The target is a DUF424 family protein from a Candidatus Woesearchaeota archaeon.

Target sequence: MISIKFHENVVACCDNELIGKTFEEEKLFLNISKRFYEGELFDEEKVIKVLSEANNLSLVGEKIIGLALKEGFINEEDVIRVQGVPHAQIYICE

Starting antibody Fv, numbered sequentially along each chain: VH: QVQLVQSGAEVKETGESLNISCKVSGNSSDKYVISWVRQMPGNGLEWMGRILLLLLRTNYRPSFQGHVTISADKSTSTAYLQWRSLKASDTAMYYCARSLLDIDSGLIKIGPLDIWGQGTMVTVSS VL: EIVMTQSPLTLPVTPGAPASISCRSSQSLVDSKGDIYLDWYLQKPGQSPQLLIYLLSNRASGVPDRFSGSGSGTDFTLKISRVEAEDVGVYYCMQGLRGDDFGQGTRLEIK

Predicted starting complex, target first:
């Protein structure tokens, strides 16, 4: 299941099991705060709809990143890993 | 204006403990990092470690792990460098320096050492 | 640990002349987004270090435009177009990608 939280200008999507964790690799930190990432749980079909409609996305986790790659919303070059945990940020202008 | 003000010079003997401080004065925030940098007499700069105030996390250069402790008090915006048992080789100038955090949603990046304290000279006689 | 190697270690310069300091890293300092984590610091005699250049080529606030940084993923250069007396001191490169590692320093002297 994927947690999705809708903010005014970004949609935060996270593998539910990662919420509340922090990952660290040198000067990079991935802080998966409940305030930013904990929202409503969505199944895959609904997640795809959300991804297709959002202008700005923050994605964390193998499940959501794998889905976004498979469906063509992001490329491998968009993915940053911190302690092996994948993250991607998408800003769609205009 | 933000300044880093360090505690005064110290003259100690081997085996003694020591705690030196670095206070952030001015408009303080918990969205930055304090690093400690050693400069032994006649030598260059050596990064010792850091503390992230936002996450209360420390990172050490391996050669200093276990020899020093880096800590902070958020309420006073003060970072500390502590020795349990000083060695003569600890004789050096010690600087604290600040980095800002670049926060983009869940991703946090540490910036350069953009503000430095005046230094604390520590002399350890054997 | 990334080894940072500077050259020269001592650089005597005539006032008004250009100066160039080289820094080389044992590993690439480029992150996945293309940022290059190479900073330059100056320690003037009797003073604390100060930031000159960050992320390869960005001048810190208050740093004159006669200072410029450039380079690739492992080879870096700090240039001073016209050296002034106030530029005397020790220049350090530093990698900020994986921890922090300083170069050994370059002492700039007026001859």
């Amino acid at each position: 299941m994927i947690s999705i939280k809708f903010h005014e200008n970004v949609v935060a999507c996270c593998d539910n099991e990662l919420i509340g964790k922090t990952f660290e690799e040198e000067k990079l930190f991935l802080n998966i705060s409940k305030r930013f990432y904990e929202g409503e749980l969505f199944d895959e079909e609904k997640v795809i709809k959300v991804l297709s409609e959002a202008n700005n996305l923050s994605l964390v986790g193998e499940k959501i990143i794998g889905l976004a790659l498979k469906e063509g919303f992001i490329n491998e070059e968009d993915v940053i890993r911190v302690q092996g945990v994948p993250h991607a940020q998408i800003y769609i202008c205009e | 204006q933000v300044q880093l003000v360090q505690s005064g010079a110290e003259v100690k003997e081997t085996g003694e403990s020591l705690n030196i401080s670095c206070k952030v004065s001015g408009n303080s925030s918990d969205k930055y990092v304090i690093s400690w940098v050693r400069q032994m007499p006649g030598n260059g700069l050596e990064w010792m470690g850091r503390i992230l105030l936002l996450l209360l996390r420390t990172n050490y250069r391996p050669s200093f792990q276990g020899h020093v402790t880096i800590s902070a008090d958020k309420s006073t915006s003060t970072a500390y460098l502590q020795w349990r048992s000083l060695k003569a080789s600890d004789t050096a100038m010690y600087y604290c320096a600040r980095s800002l955090l670049d926060i983009d949603s869940g991703l946090i990046k540490i910036g350069p050492l953009d503000i430095w304290g005046q230094g604390t000279m520590v002399t350890v006689s054997s | 640990e990334i080894v940072m190697t500077q050259s020269p270690l001592t650089l005597p310069v005539t006032p008004g002349a250009p100066a160039s300091i080289s820094c080389r890293s044992s590993q690439s300092l480029v992150d996945s987004k293309g940022d290059i984590y190479l900073d330059w610091y100056l320690q003037k005699p009797g003073q604390s270090p100060q930031l000159l250049i960050y992320l390869l080529s960005n001048r810190a606030s208050g740093v004159p435009d006669r200072f410029s940084g450039s380079g690739s993923g492992t080879d870096f250069t700090l240039k001073i177009s016209r050296v002034e007396a106030e530029d005397v001191g020790v220049y350090y490169c530093m990698q900020g990608l994986r921890g922090d590692d300083f170069g050994q320093g370059t002492r700039l002297e007026i001859k």

All structures and binding changes described here are computational predictions, not experimental observations.

The first design combined heavy-chain I110E with light-chain D31A/S32T, and it ranked far better than the start. In CDR-H3, E110 kept the backbone hydrogen bond and packing that isoleucine had with target K27, but lost touch with target F29. Heavy-chain R50 now packed on F29 and formed a salt bridge with target E24. In CDR-L1, A31 and T32 both grazed target E26. Adding an acid near a lysine and removing one near a glutamate both make electrostatic sense, though this design could not separate them. All three swaps were carried forward.

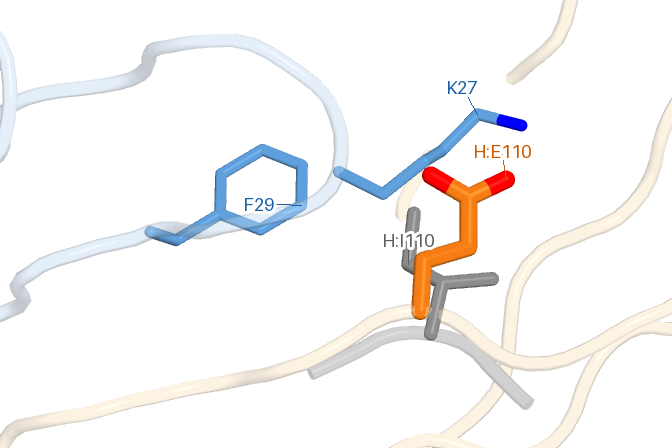
Heavy-chain I110E beside target K27 and F29, with the old side chain in gray, the new one in orange and target residues in blue. In every panel, a dashed line is a polar contact in that particular model; the description keeps to bonds found in a majority of the models.

Heavy-chain L55M/I108L with light-chain G99N ranked worse than the best design so far. M55, in CDR-H2, packed on target T22 instead of N31. L108 preserved the backbone hydrogen bond and packing with target F29, and N99 still bonded to target K27 through its backbone. The losses came elsewhere in CDR-H3, where S105 let go of target F36 and S58, and G106 of target Y37. The loop may have shifted, but no single swap could be blamed.

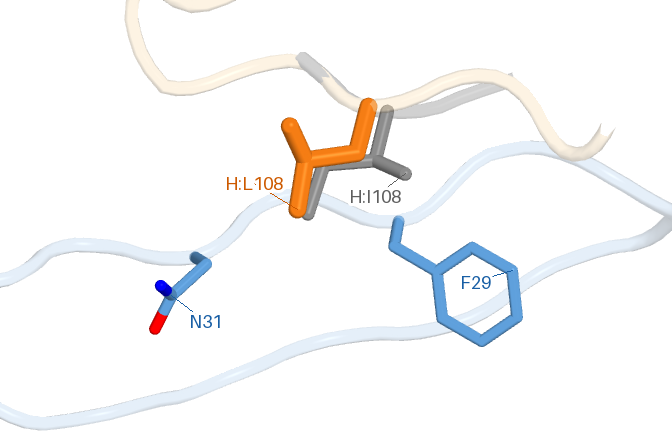
Heavy-chain I108L with target F29 and N31.

On its own, heavy-chain E110M was predicted to be neutral. Methionine held the same backbone bond and packing with target K27 and also reached F29. Meanwhile, heavy-chain R50 lost its F29 packing and sat close to the like-charged K27. These effects may have cancelled, and an acid was evidently not essential at 110. Glutamate stayed.

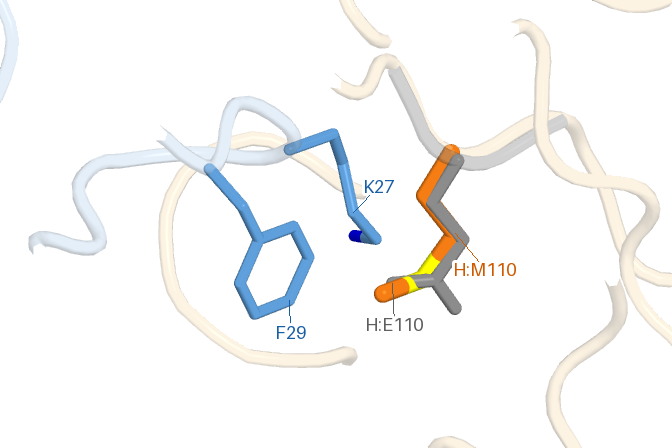
Heavy-chain E110M with target K27 and F29.

Light-chain D100Y was predicted to be highly damaging. The aspartate, in CDR-L3, had formed a salt bridge with target K27, and with tyrosine the complex could not be modelled reliably. There were thus no new contacts to read, but a bulky, uncharged ring is probably a poor substitute for a small counter-charge to that lysine.

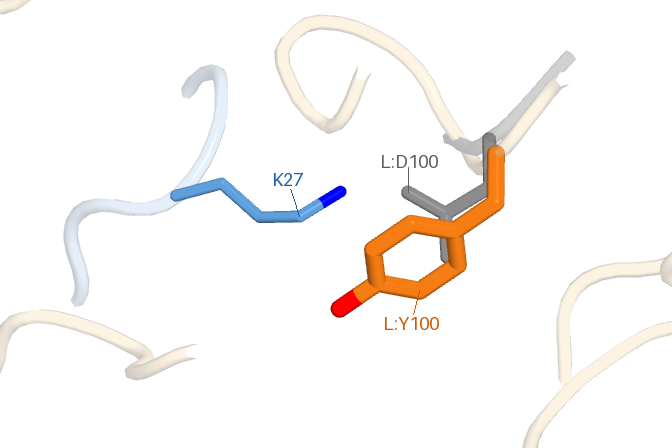
Light-chain D100Y with target K27.

Heavy-chain L107K ranked far worse. This CDR-H3 leucine had packed against target H87, in a patch lined by target L28, L30, I80 and V82. The lysine variant gave no trustworthy binding arrangement. A likely reason is the cost of stripping water from a charged group to place it among hydrophobic side chains.

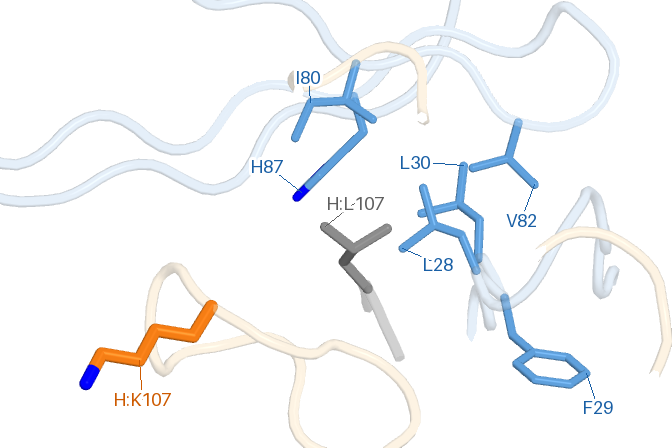
Heavy-chain L107K laid onto the earlier design's pose, among target L28, L30, I80, V82 and H87.

Pairing heavy-chain E110M with light-chain V30L/I36T was predicted to be tolerated, with no real gain. M110 behaved as before, picking up target F29 while heavy-chain R50 lost it. Neither CDR-L1 position made a lasting target contact before or after its swap, which probably explains why they added so little. None of these swaps was kept.

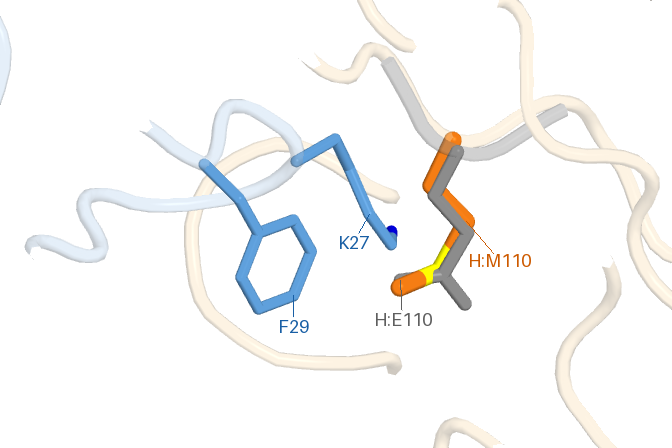
Heavy-chain E110M, from the design with light-chain V30L/I36T, beside target K27 and F29.

The single swap heavy-chain S105G was predicted to be beneficial. The CDR-H3 serine had packed on target F36 and hydrogen-bonded to S58 and Q89, whereas glycine only brushed target F36, Y37 and S58. However, nearby heavy-chain L107 gained packing on target L28 and I80. Glycine's small size and backbone freedom may have let the loop settle into the hydrophobic patch, a gain apparently worth more than the hydrogen bonds. This became the best design so far.

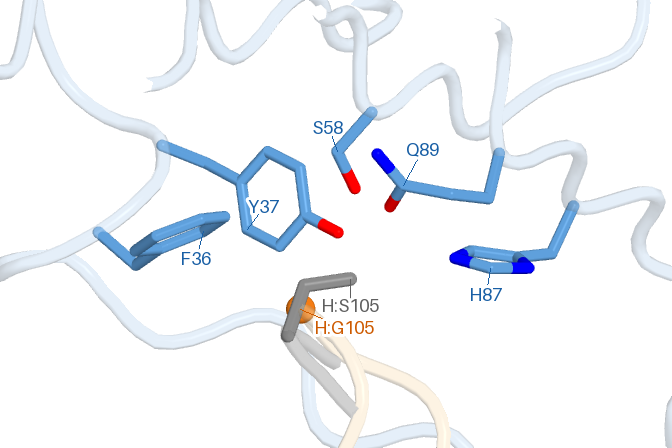
Heavy-chain S105G with target F36, Y37, S58 and Q89.

Heavy-chain G106A together with light-chain K33R/G96A ranked better. A106 kept the backbone hydrogen bond to target N31 and traded a hydrogen bond to target Y37 for packing on L30 and Y37, as a methyl group filling a small hydrophobic gap might. R33 packed on target I80 as lysine had, and A96 retained the backbone bond to target K27. Heavy-chain L107 lost target L28 and H87, and heavy-chain D104 lost its packing on Q89. A106 showed the clearest new contacts, but the credit belonged to the set, and all three swaps were carried forward.

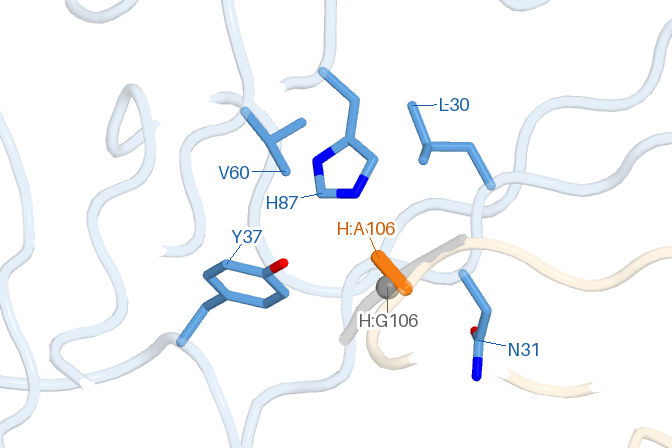
Heavy-chain G106A with target L30, N31 and Y37.

The combination of heavy-chain D104L and light-chain R98K/D100Q was predicted to be deleterious. L104 packed on target Q89, which the aspartate had only skimmed, while K98 gave up arginine's faint contact with target E26. Q100 hardly reached target K27, so that salt bridge was gone. Its loss is the most plausible cause, given the result for D100Y, although the other swaps may have contributed.

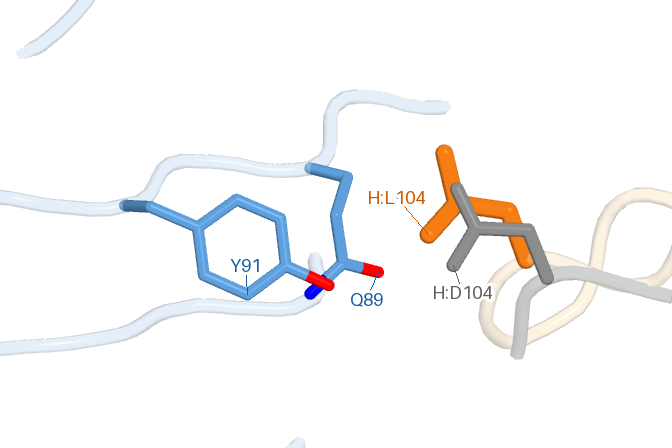
Heavy-chain D104L with target Q89 and Y91.

With heavy-chain R57L/K109L and light-chain Y37R, the design ranked far worse. Previously, R57 in CDR-H2 had paired with target E24 and packed on F29, K109 in CDR-H3 had lain against target L28, and the CDR-L1 tyrosine had packed on target K27. No dependable structure emerged for the variant. An arginine beside K27 could be repulsive, but with so much changed at once, that remained a guess.

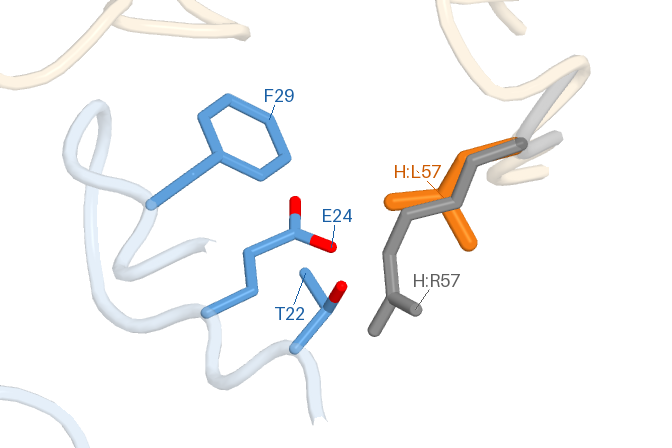
Heavy-chain R57L laid onto the earlier design's pose, with target T22, E24 and F29.

Heavy-chain R50H/L52W plus light-chain D100I was predicted to be damaging. In CDR-H2, the shorter, mostly uncharged H50 lost both the salt bridge to target E24 and the packing on F29, while W52 packed on F29 as leucine had. I100 no longer engaged target K27, and heavy-chain E110 lost its backbone bond to that residue. Removing charge partners for both E24 and K27 probably outweighed anything the larger ring offered.

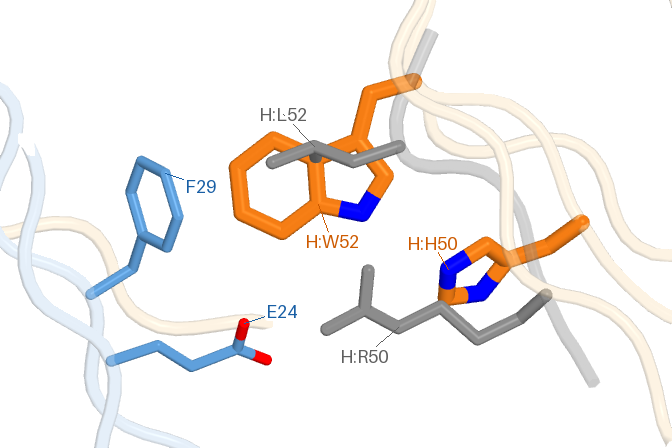
Heavy-chain R50H/L52W with target E24 and F29.

Heavy-chain R57L/L107I with light-chain Y37N ranked about level with the best design so far and was not adopted. L57 exchanged its contacts with target E24 and F29 for packing on T22, and N37 fell away from target K27. In contrast, I107 packed on target L28, L30, I80 and H87, where leucine had held only I80. A better fit there may have offset the losses. R57L was therefore tolerable in this setting, hinting that its earlier failure involved K109L or Y37R.

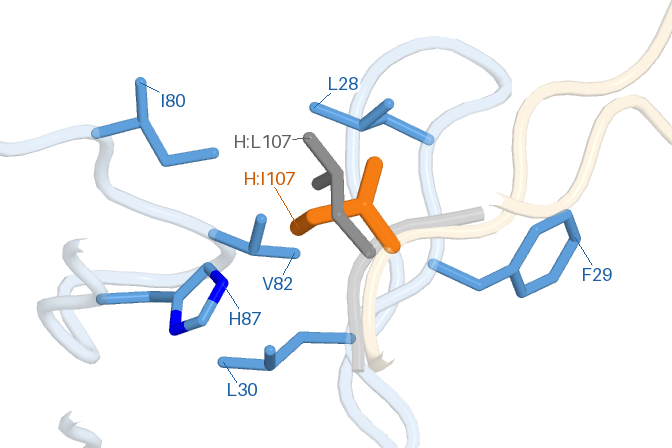
Heavy-chain L107I among target L28, L30, I80 and H87.

A design carrying heavy-chain K31N/L55I and light-chain A31D was predicted to be strongly deleterious. Heavy-chain position 31, in CDR-H1, stayed clear of the target either way. I55 only grazed target T22 and N31, where leucine had packed on N31, and heavy-chain R57 lost target F29. The restored light-chain D31 sat close to target E26, suggesting repulsion between the acids. New hydrogen bonds from heavy-chain D104 to target H87 and Y91 did not rescue the design.

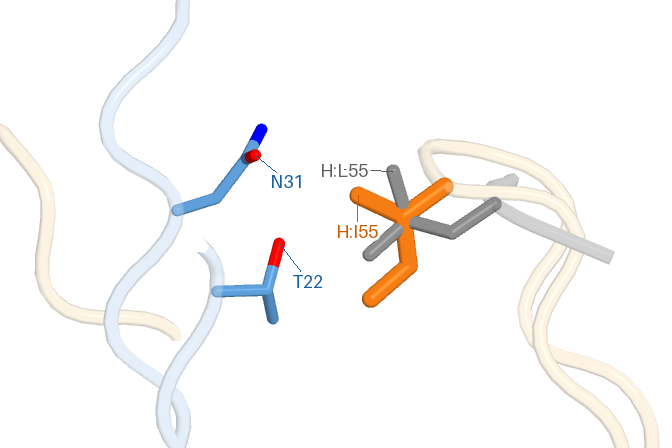
Heavy-chain L55I with target T22 and N31.

Heavy-chain L55F with light-chain T32V/R33K ranked worse. F55 packed on target T22 as well as N31, but heavy-chain R50 and R57 both lost their packing on target F29. The light-chain contacts hardly changed, with V32 still skimming target E26 and K33 resting on target I80. The larger ring may have displaced CDR-H2 from F29, though it was not tested alone.

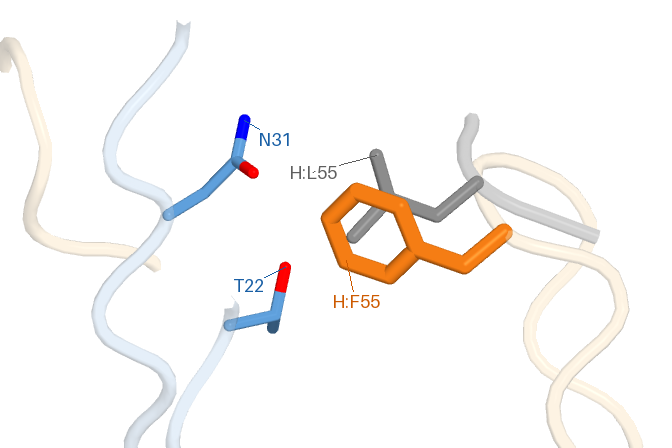
Heavy-chain L55F with target T22 and N31.

Reverting three positions with heavy-chain A106G and light-chain A31D/T32S was predicted to be very damaging. G106 recovered its hydrogen bond to target Y37 but gave up the packing on L30 and Y37, and both CDR-L1 residues lost their light touch on target E26. Heavy-chain D104 again gained a hydrogen bond to target Y91, to no avail. The design shared A31D with another large drop, which cast suspicion on that aspartate.

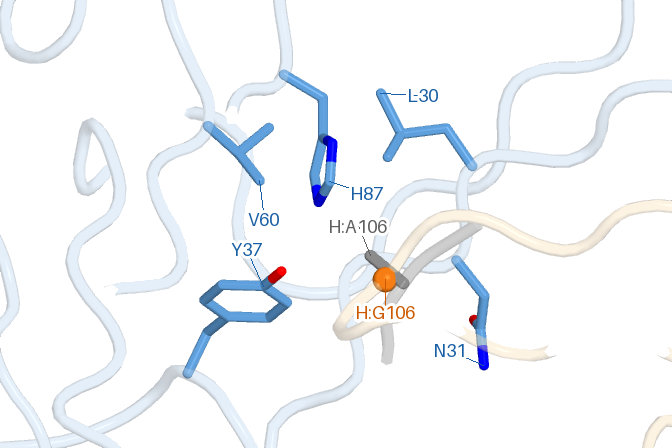
Heavy-chain A106G with target L30, N31 and Y37.

Light-chain A31D alone ranked far worse. Alanine had just touched target E26, and aspartate made no stable target contact. Farther away, heavy-chain L55 lost target N31 and heavy-chain R57 lost F29. These contacts do not fully explain so large a drop, but repulsion from E26 could act without direct contact. This swap was enough to account for both earlier losses that included it, and it suggested that D31A had mattered in the first design.

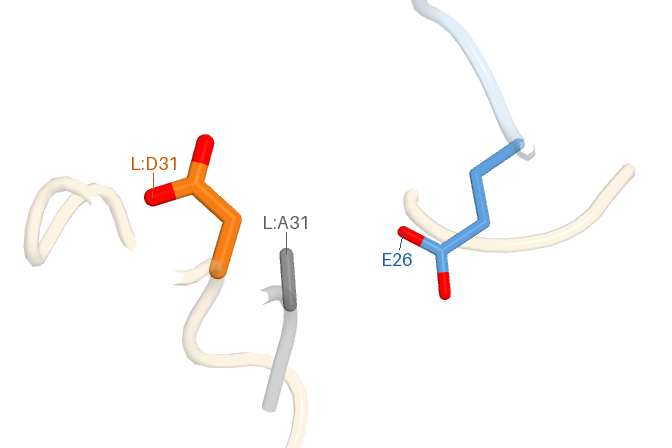
Light-chain A31D with target E26.

The best design overall carried heavy-chain S105G/G106A/I110E and light-chain D31A/S32T/K33R/G96A. It ranked far better than the start, and its interface was predicted with confidence.

Final sequence: VH: QVQLVQSGAEVKETGESLNISCKVSGNSSDKYVISWVRQMPGNGLEWMGRILLLLLRTNYRPSFQGHVTISADKSTSTAYLQWRSLKASDTAMYYCARSLLDIDGALIKEGPLDIWGQGTMVTVSS VL: EIVMTQSPLTLPVTPGAPASISCRSSQSLVATRGDIYLDWYLQKPGQSPQLLIYLLSNRASGVPDRFSGSGSGTDFTLKISRVEAEDVGVYYCMQALRGDDFGQGTRLEIK

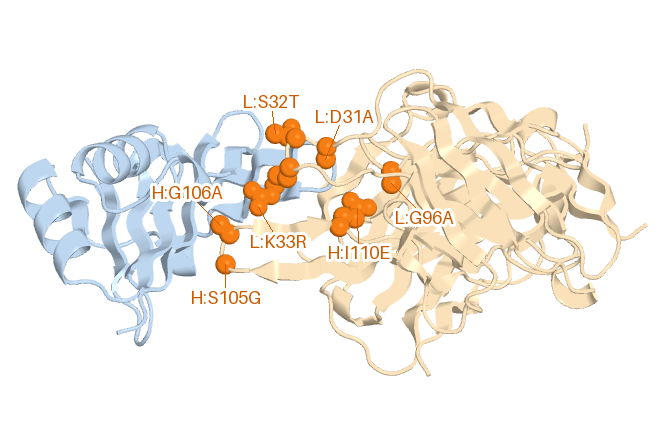
The whole final complex, with the target in pale blue, the binder in pale orange and the side chains that differ from the start as orange spheres.

For this target, the predictions favor a CDR-H3 that runs along the stretch from K27 to N31, with heavy-chain A106, I108 and E110 making backbone hydrogen bonds to target N31, F29 and K27. They favor glycine at heavy-chain 105 and a hydrophobic side chain at 107, facing the patch around target I80. Alanine at 106 belonged to a winning set, while 110 accepted glutamate or methionine.

Around that loop, the preferred design paired light-chain D100 with target K27, which light-chain Y37 and the CDR-L3 backbone also held. Heavy-chain R50 and R57 met target E24 and joined L52 in covering F29, although R57 was replaceable in one combination. Leucine remained the preferred residue at heavy-chain 55, but its alternatives were only tried alongside other swaps.

The clearest things to avoid, according to the predictions, are aspartate at light-chain 31 near target E26, lysine at heavy-chain 107, and the loss of light-chain D100, since every design that replaced it ranked worse.